# Designing a minibinder against a TetR family regulator

One phenylalanine stands out at this site: it projects from a target helix, and side chains from two helices of the starting binder gather around it. The target is a TetR family transcriptional regulator from Actinomycetes, and the binder is a 68-residue miniprotein.

Target sequence: MRADARANRDAILAAARTLYASDSVVPYSAVAAEAGVGIATLYRHFPTPDDLIEGLARDIAAQIRDICARRLEEMGTDPAAGWTGFAGDIAALRLGILFPHLFRGLSTDTLPRSIHDLREETFGAIDTVVDAARSAGLVRHDASTLQIHLGLSLLTRPTPEIVDQLVPGLTDWLIDVFLRGLRP

Starting binder: GDEDYEILREIFRSGDIDAIVEYLSQLTFSEIKALVDEAEANGEDDLAWLIQNIVFYEGFDPDNPEFR

Predicted complex (target, then binder):
Amino acid sequence: MRADARANRDAILAAARTLYASDSVVPYSAVAAEAGVGIATLYRHFPTPDDLIEGLARDIAAQIRDICARRLEEMGTDPAAGWTGFAGDIAALRLGILFPHLFRGLSTDTLPRSIHDLREETFGAIDTVVDAARSAGLVRHDASTLQIHLGLSLLTRPTPEIVDQLVPGLTDWLIDVFLRGLRP
Amino acid sequence: GDEDYEILREIFRSGDIDAIVEYLSQLTFSEIKALVDEAEANGEDDLAWLIQNIVFYEGFDPDNPEFR
């Protein structure tokens, strides 16, 4: 028995998130296959590529908001564990790969309001977590939220395949080094 | 335009991220897309990547008349 229409929409967005977090071209047929739905079902939920990009942007914003809420709560009892977990969760989204795909996927000449709302929600939520980490002595005062975002995004860009094979876990290690460097 | 690209490259070379953000916030989305295209055409993929990440992170307000 197939899941309801909401389950199909969620599966499509999860598939898109997974595929767009790679450094490759993602056709509609690949998204449908990854989601386990027919191409007609994909078009019914997302009639245009812009519809998919805007849906994906809302999904990413929800992911970031949920990460921020959970990790802020954890930081209330264990600031270092919550901060480290926050950085790992954000890094796993691979925003440095994903944002260029969102940018290139938009065919409009003006920035859609949904993308503007994504930026406002995500910036505020992330900044709140970074401020909490700074107040807990985990982040030097001269490190801005933007610098931290760009740093994590750079560390999670695709590495050459041979480096991944020879040094498994390099990205996780680099994130650990980066967070240690952020300390006062 | 071509002049915008030259200005952005100069700011990028200075390493002043706040100046990059402020400059981009004065442009329309269409102008920013043209800058990304030009950066890629010139083989400056790191600059293109930076612009694409900044646009989604910092609050460019599409209703702000100063950015139209």
């Amino acid at each position: 028995m197939r899941a309801d229409a909401r389950a199909n929409r969620d599966a499509i967005l999860a598939a898109a998130r997974t595929l767009y977090a790679s450094d490759s071209v993602v056709p509609y047929s690949a998204v449908a296959a990854e989601a386990g739905v027919g191409i007609a079902t994909l078009y019914r939920h997302f009639p245009t590529p812009d519809d998919l990009i805007e849906g994906l942007a809302r999904d990413i914003a929800a992911q970031i908001r949920d990460i921020c809420a959970r990790r802020l709560e954890e930081m209330g009892t264990d600031p270092a564990a919550g901060w480290t977990g926050f950085a790992g969760d954000i890094a796993a989204l691979r925003l440095g790969i994903l944002f260029p795909h969102l940018f290139r996927g938009l065919s409009t000449d003006t920035l859609p309001r949904s993308i503007h709302d994504l930026r406002e929600e995500t910036f505020g939520a992330i900044d709140t977590v970074v401020d909490a980490a700074r107040s807990a002595g985990l982040v030097r005062h001269d490190a801005s939220t933007l610098q931290i975002h760009l740093g994590l995004s750079l560390l999670t860009r695709p590495t050459p395949e041979i480096v991944d094979q020879l040094v498994p876990g390099l990205t996780d290690w680099l994130i650990d080094v980066f967070l240690r460097g952020l300390r006062p | 335009g071509d002049e915008d690209y030259e200005i952005l490259r100069e700011i990028f070379r200075s390493g002043d991220i706040d100046a990059i953000v402020e400059y981009l916030s004065q442009l329309t989305f269409s102008e920013i897309k043209a800058l990304v295209d030009e950066a890629e055409a010139n083989g400056e993929d790191d600059l293109a990547w930076l612009i694409q990440n900044i646009v989604f992170y910092e609050g460019f307000d599409p209703d702000n008349p100063e950015f139209r």

Every structure and outcome here is computed, with a prediction of the interface deciding each comparison in place of an experiment.

That phenylalanine is the target's Phe103. It meets Phe29, Ile32, Lys33 and Val36 from binder helix 3, and Gln52, Val55 and Phe56 from helix 4. Throughout, residues numbered up to 68 are the binder's, and higher numbers are the target's. Each variant is built on the current lead, the best design so far, and compared with it.

## Helix 4 and its neighbours

The variant p.Asn53Gln + p.Asp61Ser performs about level with the starting design in silico and is not kept. Asn53, in helix 4, rests against Phe99; the longer glutamine also reaches Leu150 and hydrogen-bonds to His149 and the Gly96 backbone. In the loop after helix 4, Ser61 gives up the contact Asp61 makes with His116. Gains and losses may cancel.

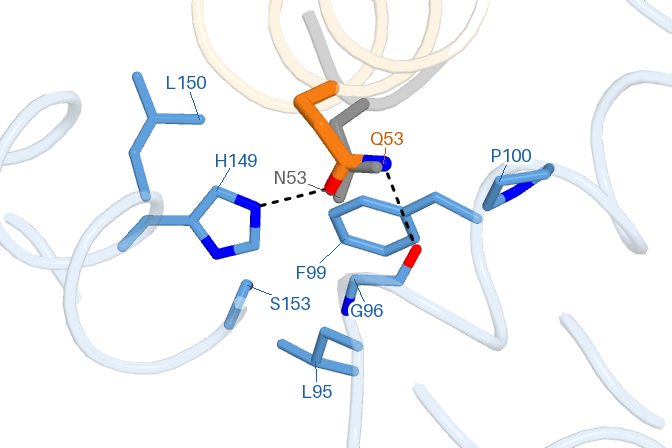
Replacement p.Asn53Gln near Gly96, Phe99 and His149, with the old side chain gray, the new one orange and target residues blue. Here and below, any dashes link polar atoms that lie close in one sampled model; the text follows the consensus of the predictions, so the two can differ.

With p.Ile17Leu + p.Ser30Ala, the design outperforms the start in silico and becomes the current lead. Ile17, in helix 2, only grazes Leu146 and Leu150, whereas leucine, branching farther from the backbone, settles against both. Ala30, in helix 3, keeps serine's contact and backbone hydrogen bond with Asp109. Better hydrophobic packing is a plausible cause, though neither replacement is tested alone.

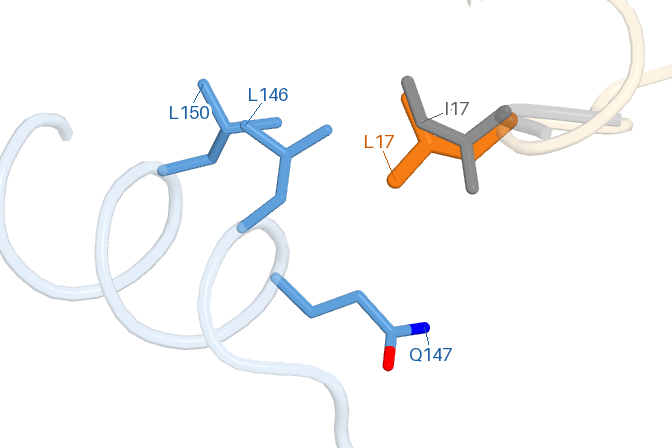
Replacement p.Ile17Leu beside Leu146 and Leu150.

Next, p.Asp46Glu + p.Leu50Lys + p.Tyr57Met underperforms heavily in silico. No reliable binding arrangement emerges, so only the old contacts of these helix 4 positions can guide us. Asp46 lies near Arg157, Leu50 covers Leu150, and Tyr57 sits against Thr145, Leu146 and His149. Putting a charge against Leu150 or removing the aromatic ring could each be costly.

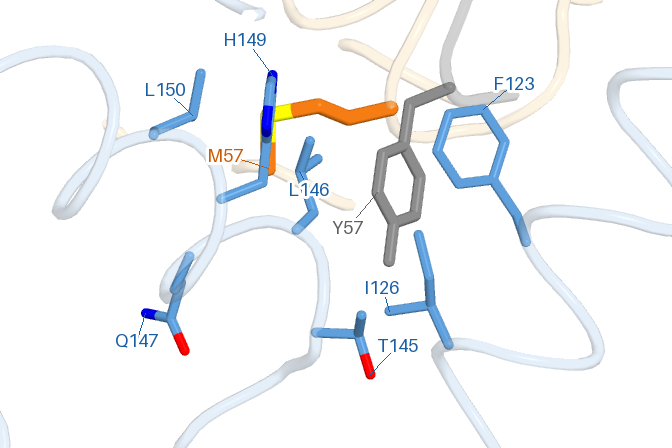
Replacement p.Tyr57Met, laid onto the earlier design's pose, near Thr145, Leu146 and His149.

On its own, p.Glu58Met underperforms the current lead in silico. Glu58, just past helix 4, hydrogen-bonds to Arg119 through its backbone, while Met58 only brushes that residue. In this setting methionine seems to lose a polar contact without finding a hydrophobic partner.

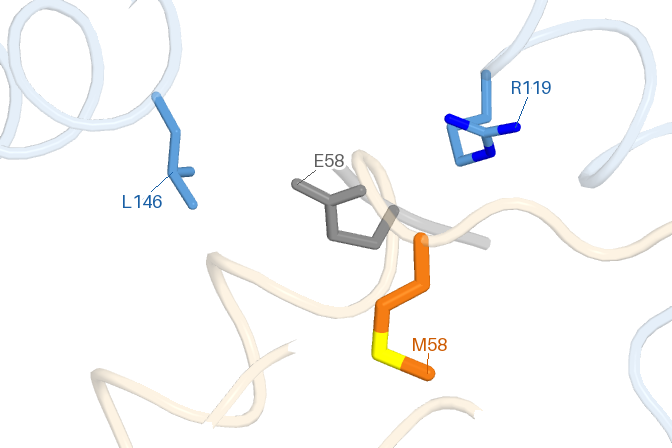
Replacement p.Glu58Met near Arg119 and Leu146.

## The surface around Phe103

The pair p.Phe29Asn + p.Gly59Gln underperforms by a wide margin in silico, and the complex cannot be modelled with confidence. Phe29 spans Phe103 and the target loop residues Leu106, Asp109, Thr110 and Leu111, a surface that a small polar amide would cover poorly. Gly59 has little target contact, but its flexibility may matter to the binder's loop.

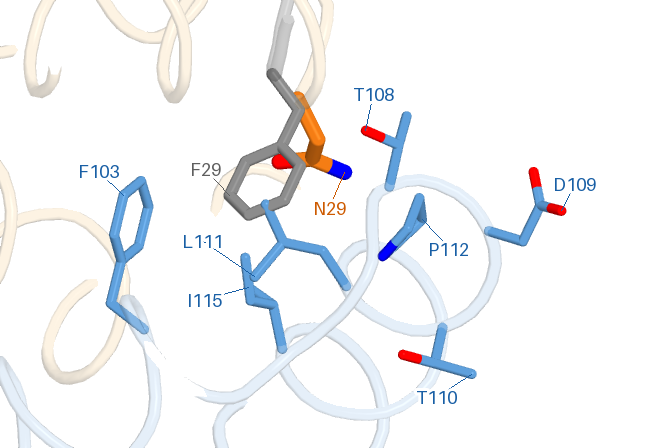
Replacement p.Phe29Asn beside Phe103 and the loop from Thr108 to Pro112.

For p.Ala30Asn + p.Gln52Met + p.Asn53Tyr, the result in silico is roughly a tie, and the current lead stays. Asn30 touches Thr108 instead of Asp109, and Met52 adds Phe99 to glutamine's contacts with Pro100 and Phe103. Tyr53 trades asparagine's hydrogen bonds to Gly96 and His149 for packing against Leu150 and Ser153. The binder shifts, and Phe29 leaves Phe103 and Leu106, which may offset the new contacts.

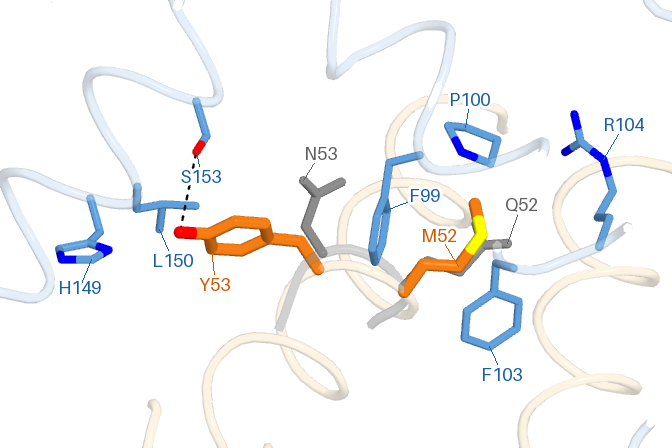
Replacements p.Asn53Tyr and p.Gln52Met near Phe99, Phe103, Leu150 and Ser153.

The single replacement p.Phe56Ile greatly outperforms the current lead in silico and takes its place. Isoleucine keeps the ring's contacts with Phe99, Leu102 and Phe103 but no longer reaches Leu106. Elsewhere, Asp46 forms a salt bridge with Arg157 and Asn53 closes against Gly96, while Phe29 loses several partners. The contacts alone do not explain so large a gain; perhaps an aliphatic side chain lets helix 4 seat more comfortably.

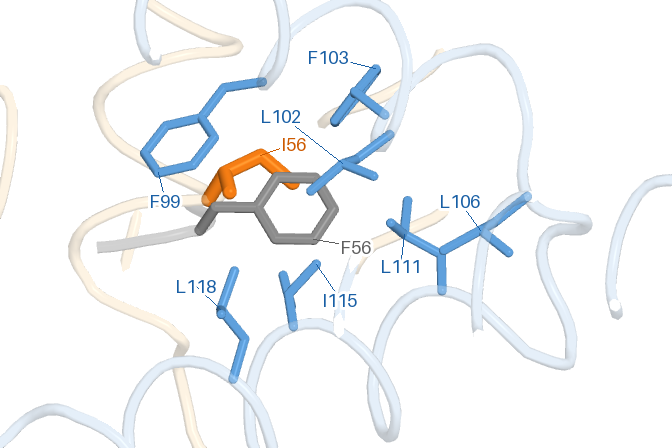
Replacement p.Phe56Ile among Phe99, Leu102, Phe103 and Leu106.

## The end of helix 4 and the interface edges

In silico, p.Tyr57Met + p.Glu58Val underperforms severely and yields no dependable complex. In the current lead, Tyr57 lies among Phe99, Thr145, Leu146 and His149 and hydrogen-bonds to Thr145, while Glu58 makes only glancing contacts. Both variants carrying Met57 lose a well-defined pose, which suggests a need for the ring, although each includes other replacements.

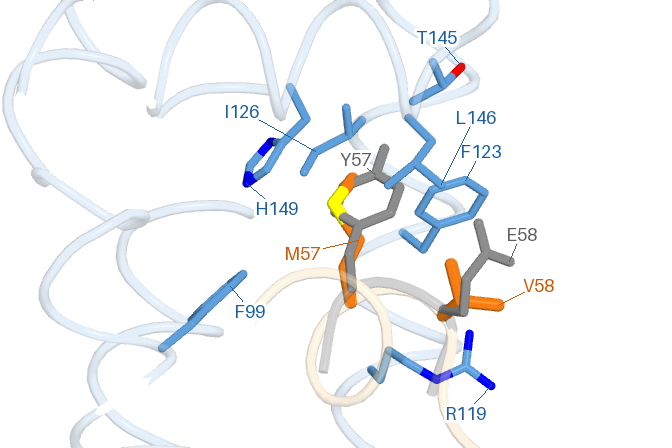
Replacements p.Tyr57Met and p.Glu58Val near Phe99, Arg119, Thr145 and Leu146.

The combination p.Leu17Ile + p.Asp46Gly + p.Asp61Asn underperforms in silico. Ile17 keeps Leu146 but loses Leu150, and Gly46 cannot form the salt bridge to Arg157. Asn61 leaves His116 and merely skims Pro112. Each position gives something up, so no single one can be blamed.

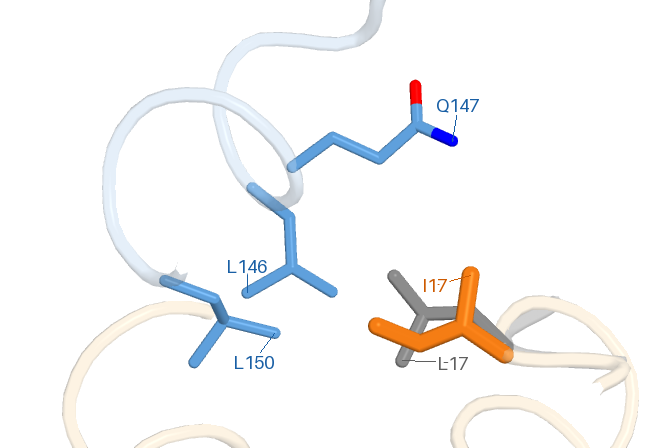
Replacement p.Leu17Ile beside Leu146 and Leu150.

With p.Val55Arg + p.Ile56Leu + p.Gly59Ser, the design underperforms badly in silico, and its placement on the target becomes uncertain. Val55 and Ile56 both lean on Phe103 in the current lead, and the Gly59 backbone hydrogen-bonds to His116. A long, charged arginine seems ill suited to this hydrophobic cluster, but the other replacements may contribute.

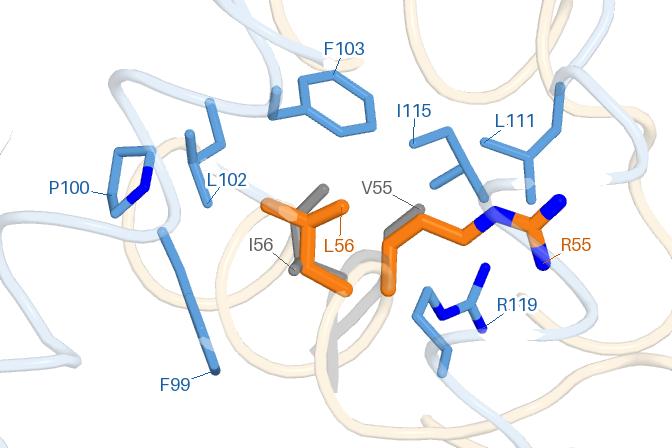
Replacements p.Ile56Leu and p.Val55Arg near Phe99, Leu102 and Phe103.

The variant p.Leu17Asn + p.Glu58Lys + p.Phe60Tyr underperforms sharply in silico. Polar Asn17 abandons Leu146 and Leu150, making only faint contact with Ser144 and Gln147. Lys58 stays loosely beside Arg119, now a like charge. Tyr60 engages Leu111 and His116 more than Phe60 does, apparently too little to compensate.

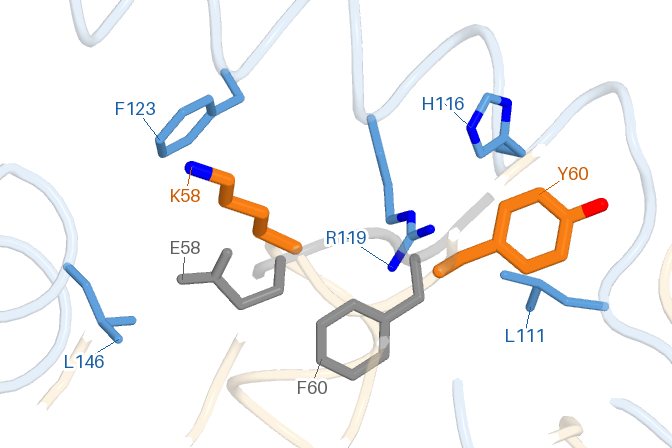
Replacements p.Phe60Tyr and p.Glu58Lys near Leu111, His116 and Arg119.

Tested alone, p.Val55Leu underperforms by a large margin in silico. Valine sits against Phe103, whereas with leucine the prediction settles on no trustworthy pose. Both are hydrophobic, so size or shape is the likely problem: there may be room here only for a compact side chain.

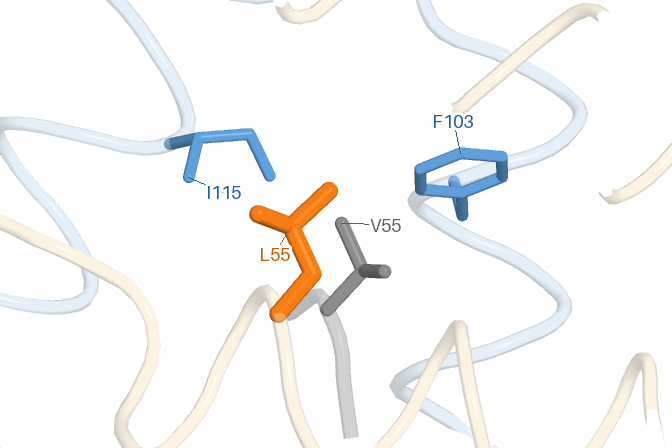
Replacement p.Val55Leu beside Phe103 and Ile115.

## The pocket by Phe123

The triple replacement p.Ile56Met + p.Tyr57Phe + p.Glu58Met outperforms the current lead in silico and is carried forward. Met56 keeps isoleucine's partners, Phe99, Leu102 and Phe103. Phe57 gives up tyrosine's hydrogen bonds but adds Phe123 and Ile126 to the ring's contacts. Met58, unlike the loosely placed glutamate, lies against Phe123 and Leu146 and hydrogen-bonds to Arg119 through its backbone. Since Met58 underperforms in an earlier design, its value probably depends on its neighbours.

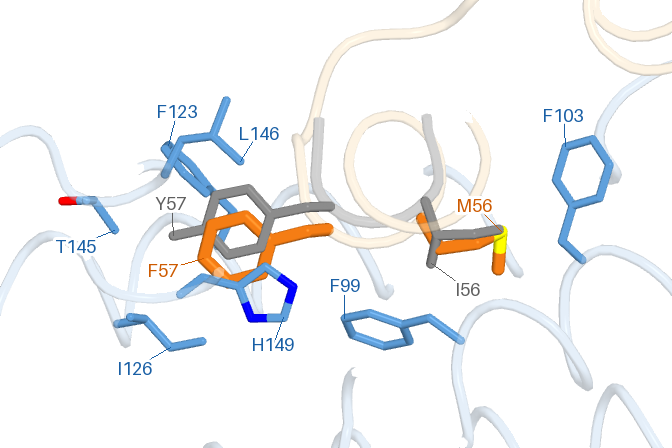
Replacements p.Tyr57Phe and p.Ile56Met near Phe99, Phe103, Phe123 and Ile126.

The reversal p.Phe57Tyr underperforms steeply in silico. Tyrosine keeps most of phenylalanine's contacts but loses Thr145, and the hydrogen bonds it makes in earlier designs do not return. With Met56 and Met58 alongside, the hydroxyl may be buried without a partner. This isolates Phe57 as important in the current lead.

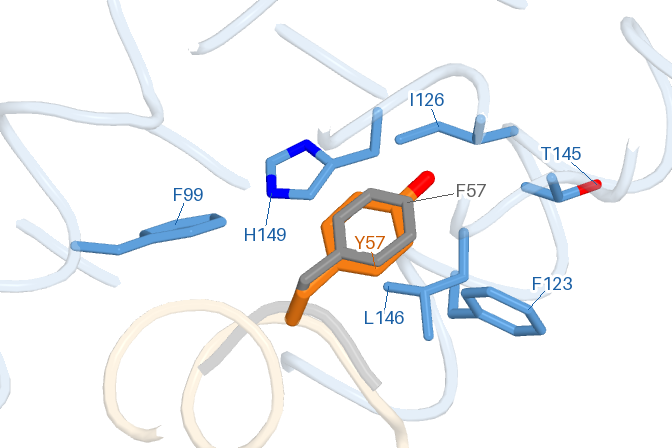
Replacement p.Phe57Tyr among Phe123, Ile126, Thr145 and His149.

## The binder's final loop and helix 3

By itself, p.Phe60Met underperforms in silico. The Phe60 backbone hydrogen-bonds to Arg119, while Met60 has no persistent target contact. Because the lost bond belongs to the backbone, the ring may act indirectly, by shaping the loop.

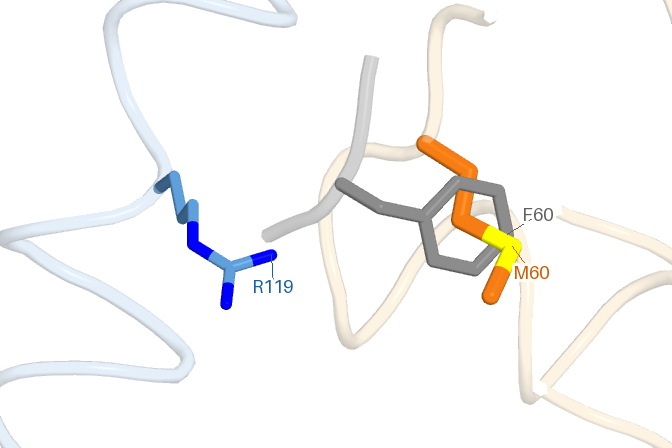
Replacement p.Phe60Met near Arg119.

In helix 3, p.Ile32Leu + p.Glu38Leu underperforms the current lead in silico. Leu32 touches Phe103 as isoleucine does, and position 38 stays clear of the target with either side chain. At His116, Phe67 takes over from Asp61. These contacts offer no clear explanation.

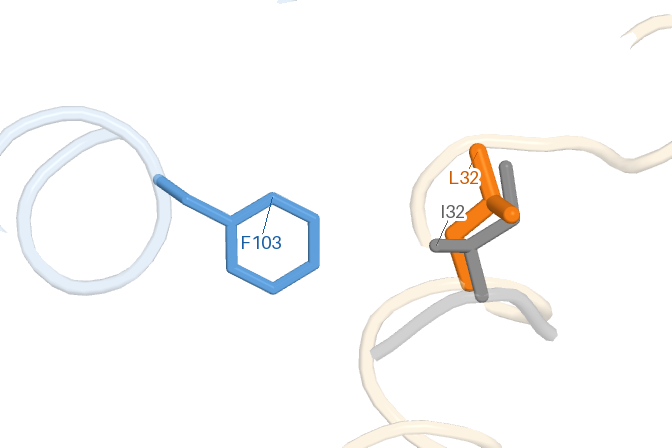
Replacement p.Ile32Leu beside Phe103.

The variant p.Tyr5Phe + p.Ala34Asp + p.Phe60Met underperforms greatly in silico. Position 5, in helix 1, and position 34, in helix 3, have no lasting target contact before or after. Met60 exchanges the backbone hydrogen bond to Arg119 for bonds to His116 and Glu120. The drop exceeds that with Met60 alone, possibly because aspartate, a poor helix former, unsettles the binder itself.

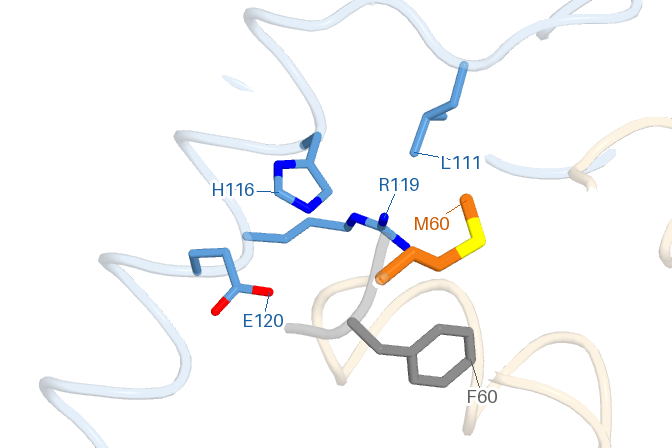
Replacement p.Phe60Met near His116, Arg119 and Glu120.

## What the target wants from a binder

The best design overall carries p.Ile17Leu + p.Ser30Ala + p.Phe56Met + p.Tyr57Phe + p.Glu58Met. It far outperforms the start in silico, and its interface is predicted with confidence.

Final binder: GDEDYEILREIFRSGDLDAIVEYLSQLTFAEIKALVDEAEANGEDDLAWLIQNIVMFMGFDPDNPEFR

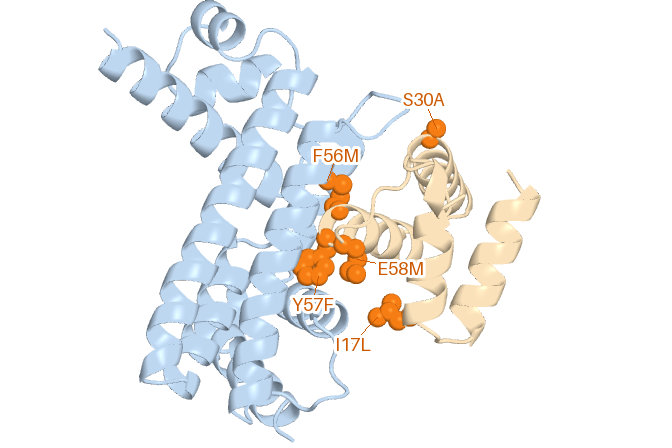
The final complex, with the target pale blue, the binder pale orange and side chains that differ from the start as orange spheres.

The predictions favor a closely fitted hydrophobic shell around the target's Phe103: Phe29, Ile32 and Val36 from helix 3, a compact valine at 55, and isoleucine or methionine at 56. They also favor a ring at 57, specifically phenylalanine when Met56 and Met58 flank it, reaching Phe123 and Ile126. Leu17, Trp49 and Leu50 cover the target's Leu150, with Leu17 also reaching Leu146.

Polar contacts border this core in the model. Lys33 and the Ala30 backbone hold the target loop from Leu106 to Asp109, Glu40 pairs with Arg104, Asn53 bonds to Gly96 and His149, and the backbone around Phe60 engages Arg119.

The predictions argue most directly against leucine at 55, methionine at 60, and a hydroxyl at 57 in the final setting. Less certainly, since these come in combinations, they disfavor methionine at 57 and polar or charged side chains at 17, 29, 50 and 55.